# Fitting a minibinder to HxsD

The binder covers a mostly helical surface of HxsD, a His-Xaa-Ser system protein from Pseudomonadota. Leucines and other nonpolar side chains run along this surface, with charged and polar residues among them. The binder has 80 residues and lays two helices against it.

Target sequence: MGTETAVTFDANVFSLETVKRALYRCSDQSQFDITSEGGAITVTFSAIDPDGLADKIRNEVLDQDLRDTLSKETANVRTLILANAFSDTGLIR

Starting binder: SIKNLPPKEKDKAIKQILIPLMAGLLLLIAPKIKEAAKEIDKQDDKMSEKEKFEKKMKVKDFYMEKADNIMIKLLHIMMQ

Folding the sequences together gives this model.
Amino acid sequence: MGTETAVTFDANVFSLETVKRALYRCSDQSQFDITSEGGAITVTFSAIDPDGLADKIRNEVLDQDLRDTLSKETANVRTLILANAFSDTGLIR
Amino acid sequence: SIKNLPPKEKDKAIKQILIPLMAGLLLLIAPKIKEAAKEIDKQDDKMSEKEKFEKKMKVKDFYMEKADNIMIKLLHIMMQ
Repeated sequence: MGTETAVTFDANVFSLETVKRALYRCSDQSQFDITSEGGAITVTFSAIDPDGLADKIRNEVLDQDLRDTLSKETANVRTLILANAFSDTGLIR
Repeated sequence: SIKNLPPKEKDKAIKQILIPLMAGLLLLIAPKIKEAAKEIDKQDDKMSEKEKFEKKMKVKDFYMEKADNIMIKLLHIMMQ
């Protein structure tokens, strides 16, 4: 098996679900193992360019965290503006 | 990179910045979504009402994803 590369995230800052969603968006590049122990979420993988994939994973997790936050914090303004714009279209939530 | 931002400060910054920016962006794209949805409604009996609804939802999702991507790019720039 040899040594695999690992990237670690603080579980108090990033949820396991956020990490999972980010890895799903990377799933064409490697197979990932996720473990959650001791306040840390660890992503383990093997890659031809392990440093490059590690950087991509860090960016994707940060990006997914921002997307989750954006969705939660803008839900009401999305509903208000889109409901007004879509009143005649049948797309009202 | 330094340790992650404290959750309280992160939440405050996000609320103060994201909502007005997203509102502005939605006001810019909502007319495009509305016009595309109306164009779908103009299809005669080529599509059922269910097919029209599904197509309208895909158009809405397409533009909403673009809006989210723009917002995320801006957030990445502002947080550097």

All structures and outcomes here are computed, and none has been checked by experiment. Each variant makes one swap in the working design, the best sequence so far, which changes only when a swap is described as carried forward.

## 1. K60->R

Binder K60, on helix 2, rests against target F86. Is complex formation favored or disfavored by K60->R?

Neither; predicted formation is unaffected. Arginine also meets F86, so one long, positive side chain seems to substitute for the other.

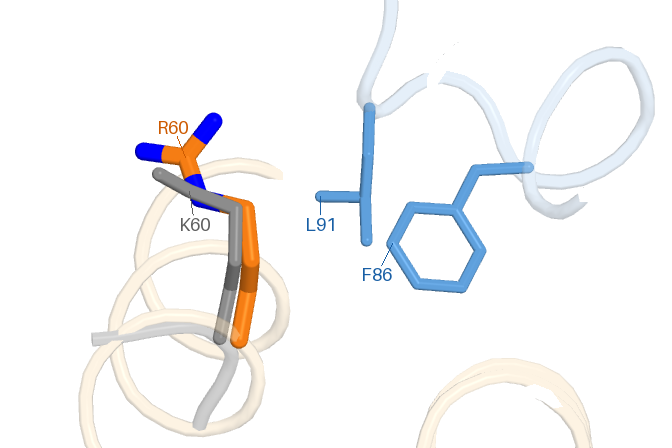
K60->R beside target F86 and L91, with the old side chain gray, the new one orange and target residues blue. These views use one predicted model apiece and draw its polar contacts as dashes; the discussion ignores those that don't recur across predictions.

## 2. I19->K

Binder I19, on helix 1, only grazes target E73 and V77. Can I order I19->K without worrying about losing binding?

Yes, binding is expected to hold steady. Lysine brushes target E73, T74 and V77 but forms no salt bridge, which may be why its charge adds nothing.

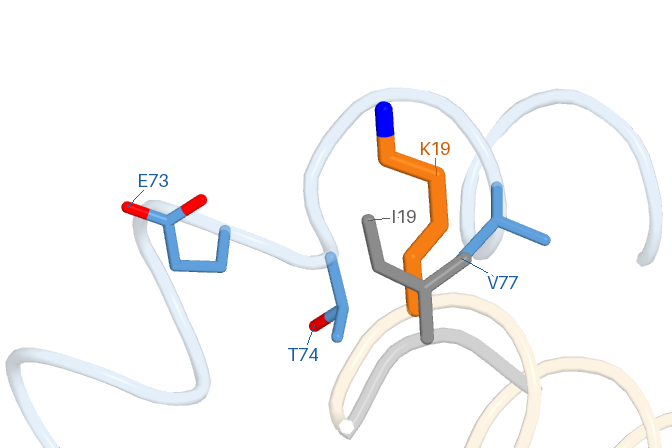
I19->K with target E73, T74 and V77.

## 3. L26->F

Binder L26, on helix 1, lies against target R78 and I81. Would L26->F strengthen the binder's grip?

No, the predicted grip weakens. The ring keeps both partners, but contacts elsewhere rearrange: target L70 loses binder L18 and gains binder M22. The extra bulk may disturb how the helix sits.

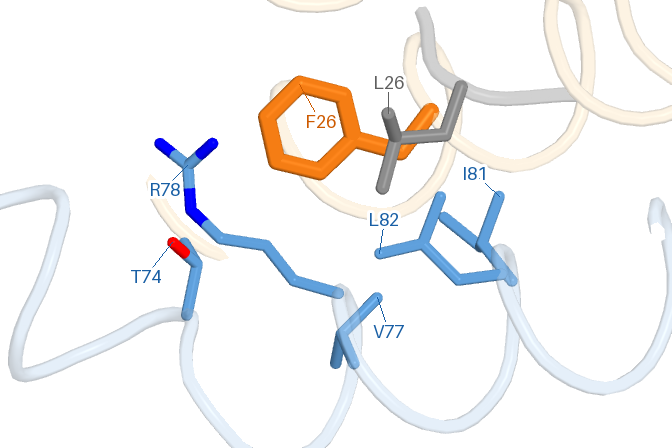
L26->F among target T74, V77, R78, I81 and L82.

## 4. I14->Y

Binder I14, on helix 1, has no lasting contact with the target. Does I14->Y favor or disfavor the complex?

Neither, by prediction. Tyrosine finds no steady partner either, and a new contact between binder L75 and target L66 brings no evident benefit.

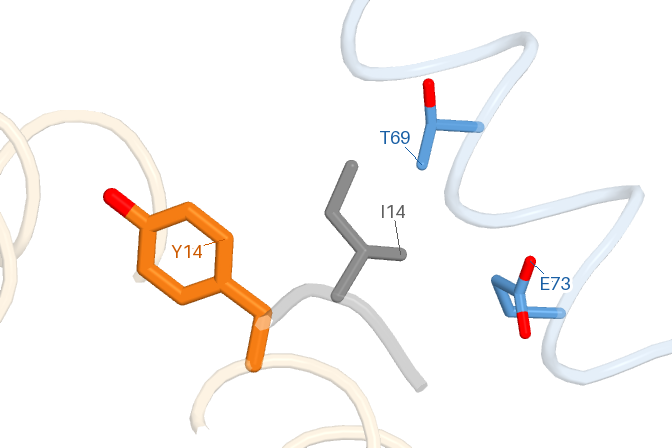
I14->Y with target T69 and E73.

## 5. M64->F

Binder M64, on helix 2, touches target R78 and L82. Can I order M64->F without risking binding?

Yes, predicted binding improves greatly, and the swap is carried forward. Phenylalanine leans on R78 alone, and the binder shifts. Binder I14 and L18 reach target L66, binder I19 replaces K15 against target E73, and binder L18 and L26 leave target L70 and I81, respectively. A flat ring suits arginine's side chain, though the gain may also come from the new seating.

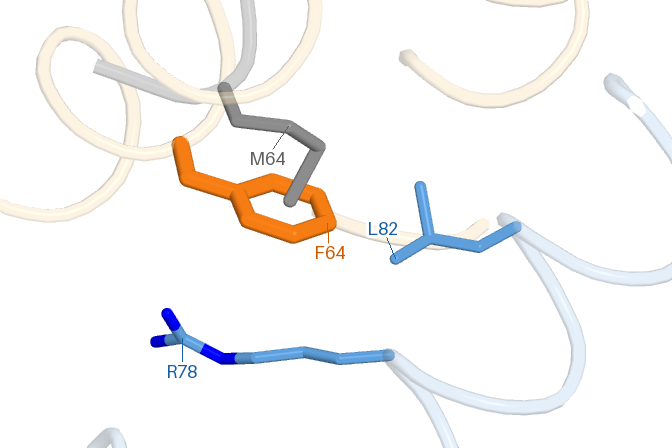
M64->F beside target R78 and L82.

## 6. I2->D

Binder I2 sits in a loop with no steady target partner. Would I2->D tighten the grip?

No, modelled binding stays roughly where it was. Aspartate is equally unengaged, so its charge probably matters little.

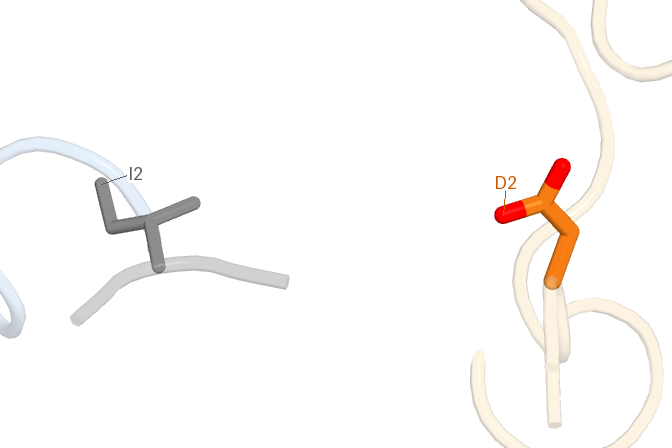
I2->D, with the old binder laid onto the new pose and no target residue near enough to draw.

## 7. L26->R

In the working design, binder L26 nestles against target T74, V77 and R78. Is complex formation favored or disfavored by L26->R?

Strongly disfavored, in the prediction. The new arginine hydrogen-bonds to T74 but puts positive charge near target R78, which loses its salt bridge to binder D68. Repulsion and lost nonpolar packing probably outweigh the gains, including a bridge from binder K15 to target D65.

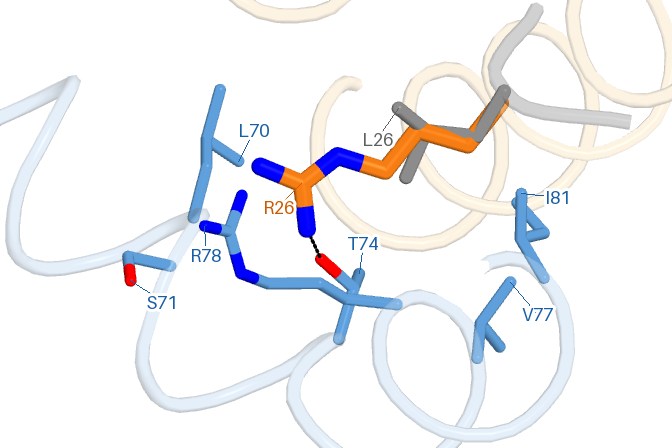
L26->R among target L70, T74, V77, R78 and I81.

## 8. I72->L

Binder I72, on helix 2, meets target D63, L66 and R67. Can I order I72->L and expect to keep binding?

Yes, predicted binding holds. Leucine retains D63 and L66 but not R67. Binder E65 loses its salt bridge to target R25 while binder K15 gains one to target D65, so the changes may offset each other.

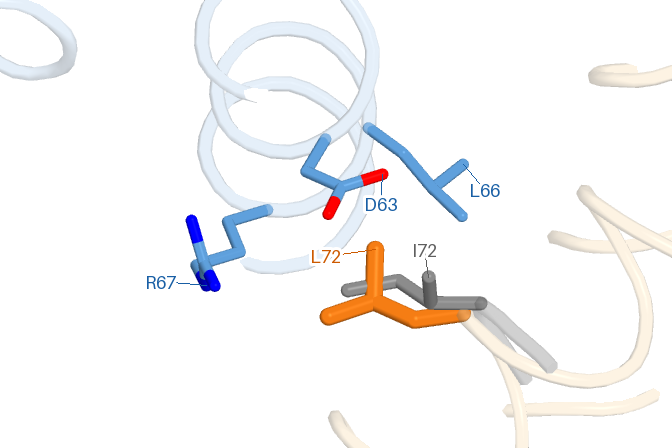
I72->L beside target D63, L66 and R67.

## 9. F64->E

Binder F64 rests on target R78. Would F64->E strengthen the binder's hold?

No, the computed hold weakens. Glutamate does form a salt bridge with R78 and touches target L82, but other contacts go, including binder E65's bridge to target R25. Since both methionine and glutamate fare worse than phenylalanine, a broad aromatic face seems more useful here than flexibility or opposite charge.

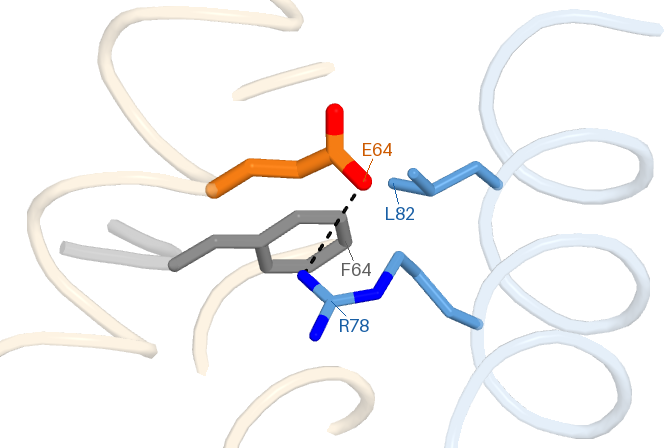
F64->E beside target R78 and L82.

## 10. K34->N

Binder K34, on helix 1, lies against target A85. Does K34->N favor or disfavor the complex?

Neither; the prediction is about the same. The shorter asparagine only skims target I81, N84 and A85. Binder I33 and A37 pick up I81 and A85, respectively, perhaps compensating.

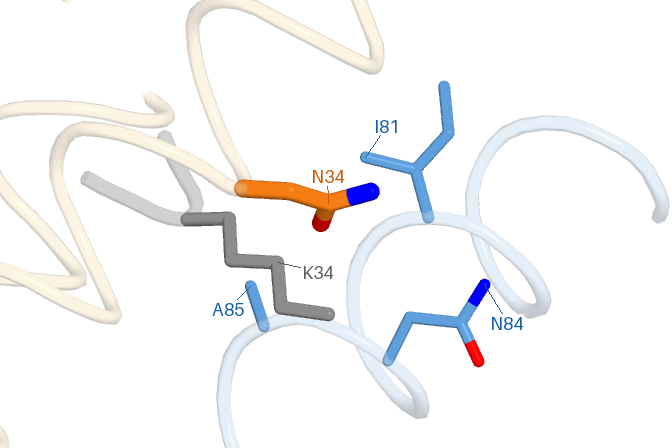
K34->N with target I81, N84 and A85.

## 11. L26->M

Binder L26 contacts target T74, V77 and R78. Can I order L26->M without worrying about losing binding?

No, binding is predicted to drop. Methionine keeps V77 and reaches target I81 but gives up T74 and R78, and binder L27 loses V77. Taken with phenylalanine and arginine, this suggests that leucine's compact, branched shape matters as well as its nonpolar character.

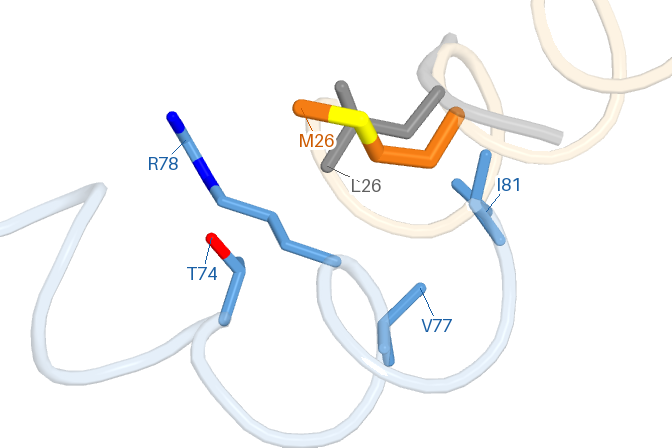
L26->M among target T74, V77, R78 and I81.

## 12. F53->D

Binder F53, on helix 2, touches L91 in a target loop. Would F53->D strengthen the grip?

No, predicted binding stays about level. Aspartate still reaches L91, although binder D41 parts from target T89. Tolerance of so drastic a change suggests that the ring contributes little.

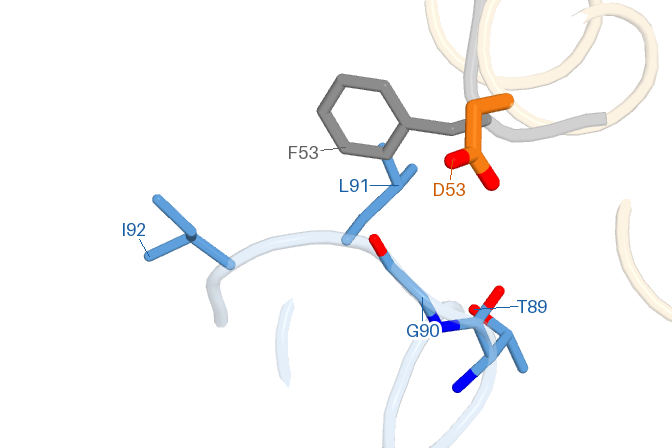
F53->D with target T89, G90, L91 and I92.

## 13. L18->Y

Binder L18, on helix 1, sits against target L66. Is complex formation favored or disfavored by L18->Y?

It is predicted to be heavily disfavored. Tyrosine leaves L66 and merely grazes target L70. Binder I14 also loses L66, and binder D68 loses target R67. The larger, polar-tipped ring probably cannot reproduce the fit of leucine against leucine.

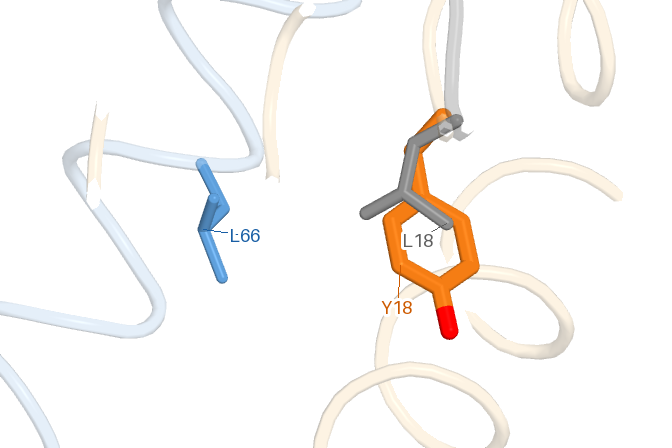
L18->Y with target L66.

## 14. L5->A

Binder L5 lies in a loop and makes no persistent target contact. Can I order L5->A without sacrificing binding?

Yes, binding is expected to stay level. Alanine has no steady partner either, so trimming the side chain apparently costs the interface nothing.

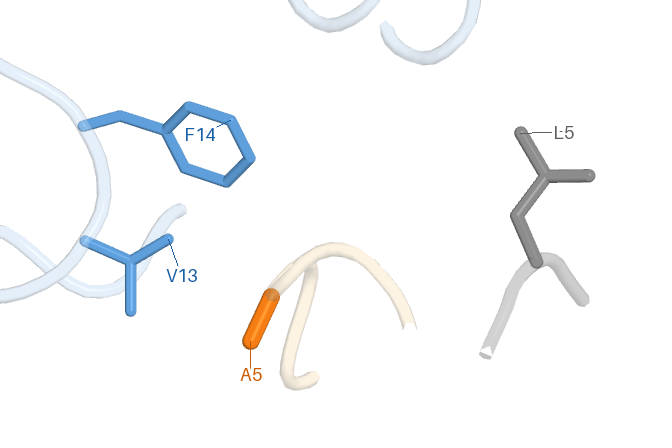
L5->A with target V13 and F14, the old binder laid onto the new pose.

## 15. L27->V

Binder L27, on helix 1, touches target V77. Would L27->V firm up the grip?

No, computed binding is roughly unchanged. The shorter valine loses steady contact with the target, suggesting that this position matters less than its neighbor, binder L26.

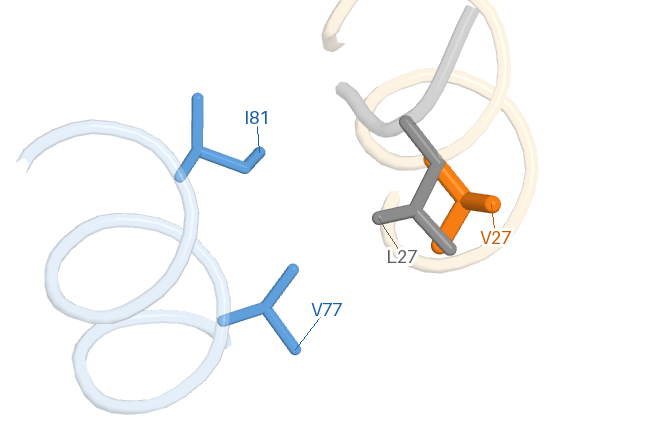
L27->V with target V77 and I81.

## 16. D41->N

Binder D41, on helix 1, rests against target T89. Does D41->N favor or disfavor complex formation?

Neither, in the model. Asparagine, similar in size but neutral, lightly brushes target D88 and T89. The negative charge and closer contact both appear dispensable.

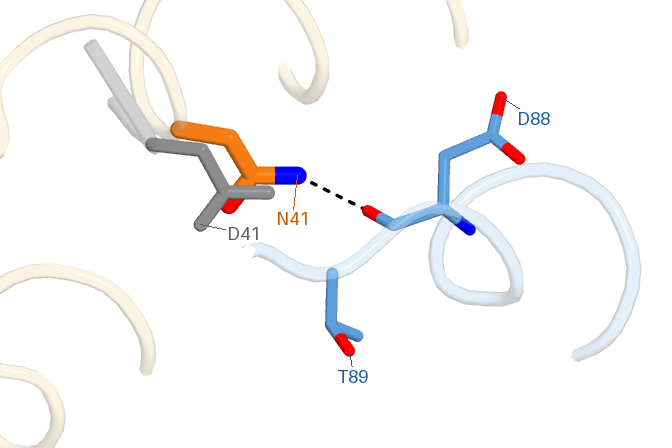
D41->N beside target D88 and T89.

## 17. K60->L

In the working design, binder K60 lies on target L82. Can I order K60->L without risking binding?

Yes, predicted binding holds steady. Leucine keeps L82, while helix 1 trades some contacts. Arginine was also tolerated in the earlier pose, so this position probably uses the side chain's hydrocarbon portion more than its charge.

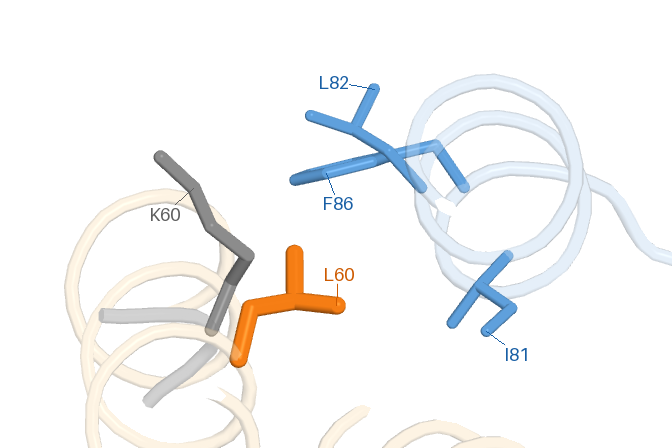
K60->L with target I81, L82 and F86.

## 18. L75->Y

Binder L75, on helix 2, contacts target L66. Would L75->Y strengthen the binder's grip?

Yes, predicted binding strengthens, and the swap is carried forward. Tyrosine stays on L66. Binder K15 replaces binder I14 against that leucine and forms a salt bridge with target D65. The ring may cover L66 better; the bridge alone is a doubtful explanation, since it also appears in variants that do not improve.

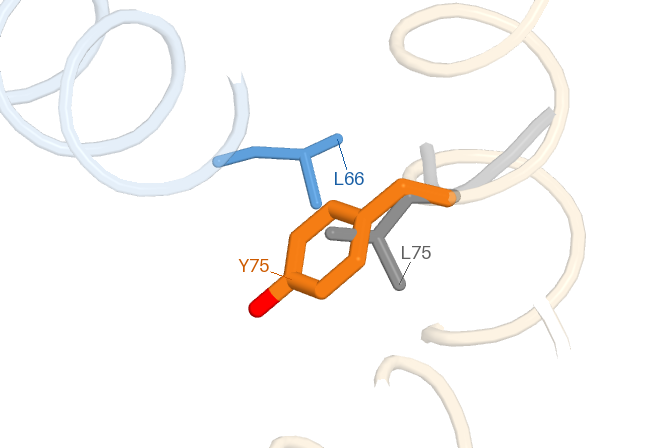
L75->Y with target L66.

## 19. K15->H

Binder K15, on helix 1, now forms a salt bridge with target D65 and touches target L66. Is complex formation favored or disfavored by K15->H?

Neither; predicted formation is unaffected, and lysine stays. Histidine lies against target D65, L66 and T69 and hydrogen-bonds to T69, plausibly making up for the lost bridge.

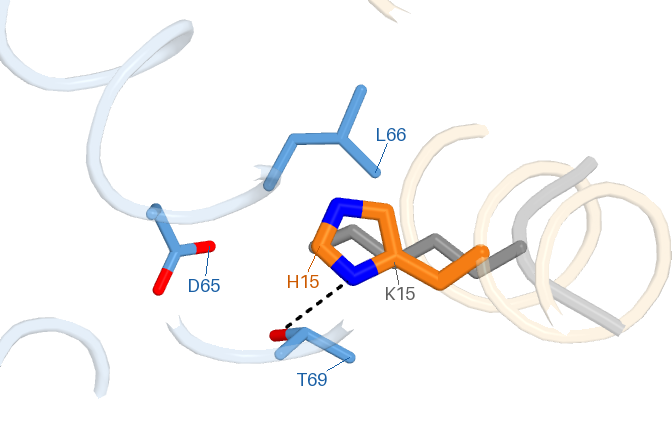
K15->H beside target D65, L66 and T69.

## What HxsD wants from a binder

The best design overall is the start with M64->F + L75->Y. Its interface is confidently modelled, and its predicted binding is far better than the start's.

Final binder: SIKNLPPKEKDKAIKQILIPLMAGLLLLIAPKIKEAAKEIDKQDDKMSEKEKFEKKMKVKDFYFEKADNIMIKLYHIMMQ

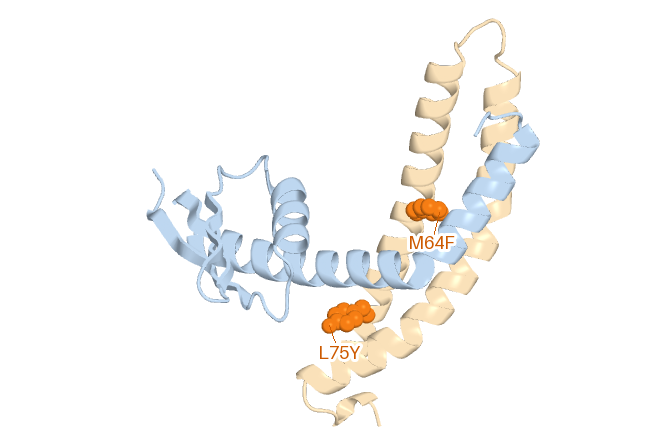
The whole final complex, with the target pale blue, the binder pale orange and the side chains from M64->F + L75->Y as orange spheres.

The predictions favor well-fitted packing around two parts of the target. Around target T74, V77 and R78, they favor leucine at binder position 26 and phenylalanine at 64. Around target L66, they favor leucine at binder position 18 and tyrosine at 75. Salt bridges, such as binder D68 to target R78, accompany this packing, though none is shown to be essential. Binder positions 15, 19, 27, 34, 41, 53, 60 and 72 tolerate the swaps tried, as do 2, 5 and 14.

The predictions argue against a ring, a longer flexible chain or especially arginine at binder position 26, against tyrosine at 18, and against trading the ring at 64 for an acid, even one that pairs with target R78.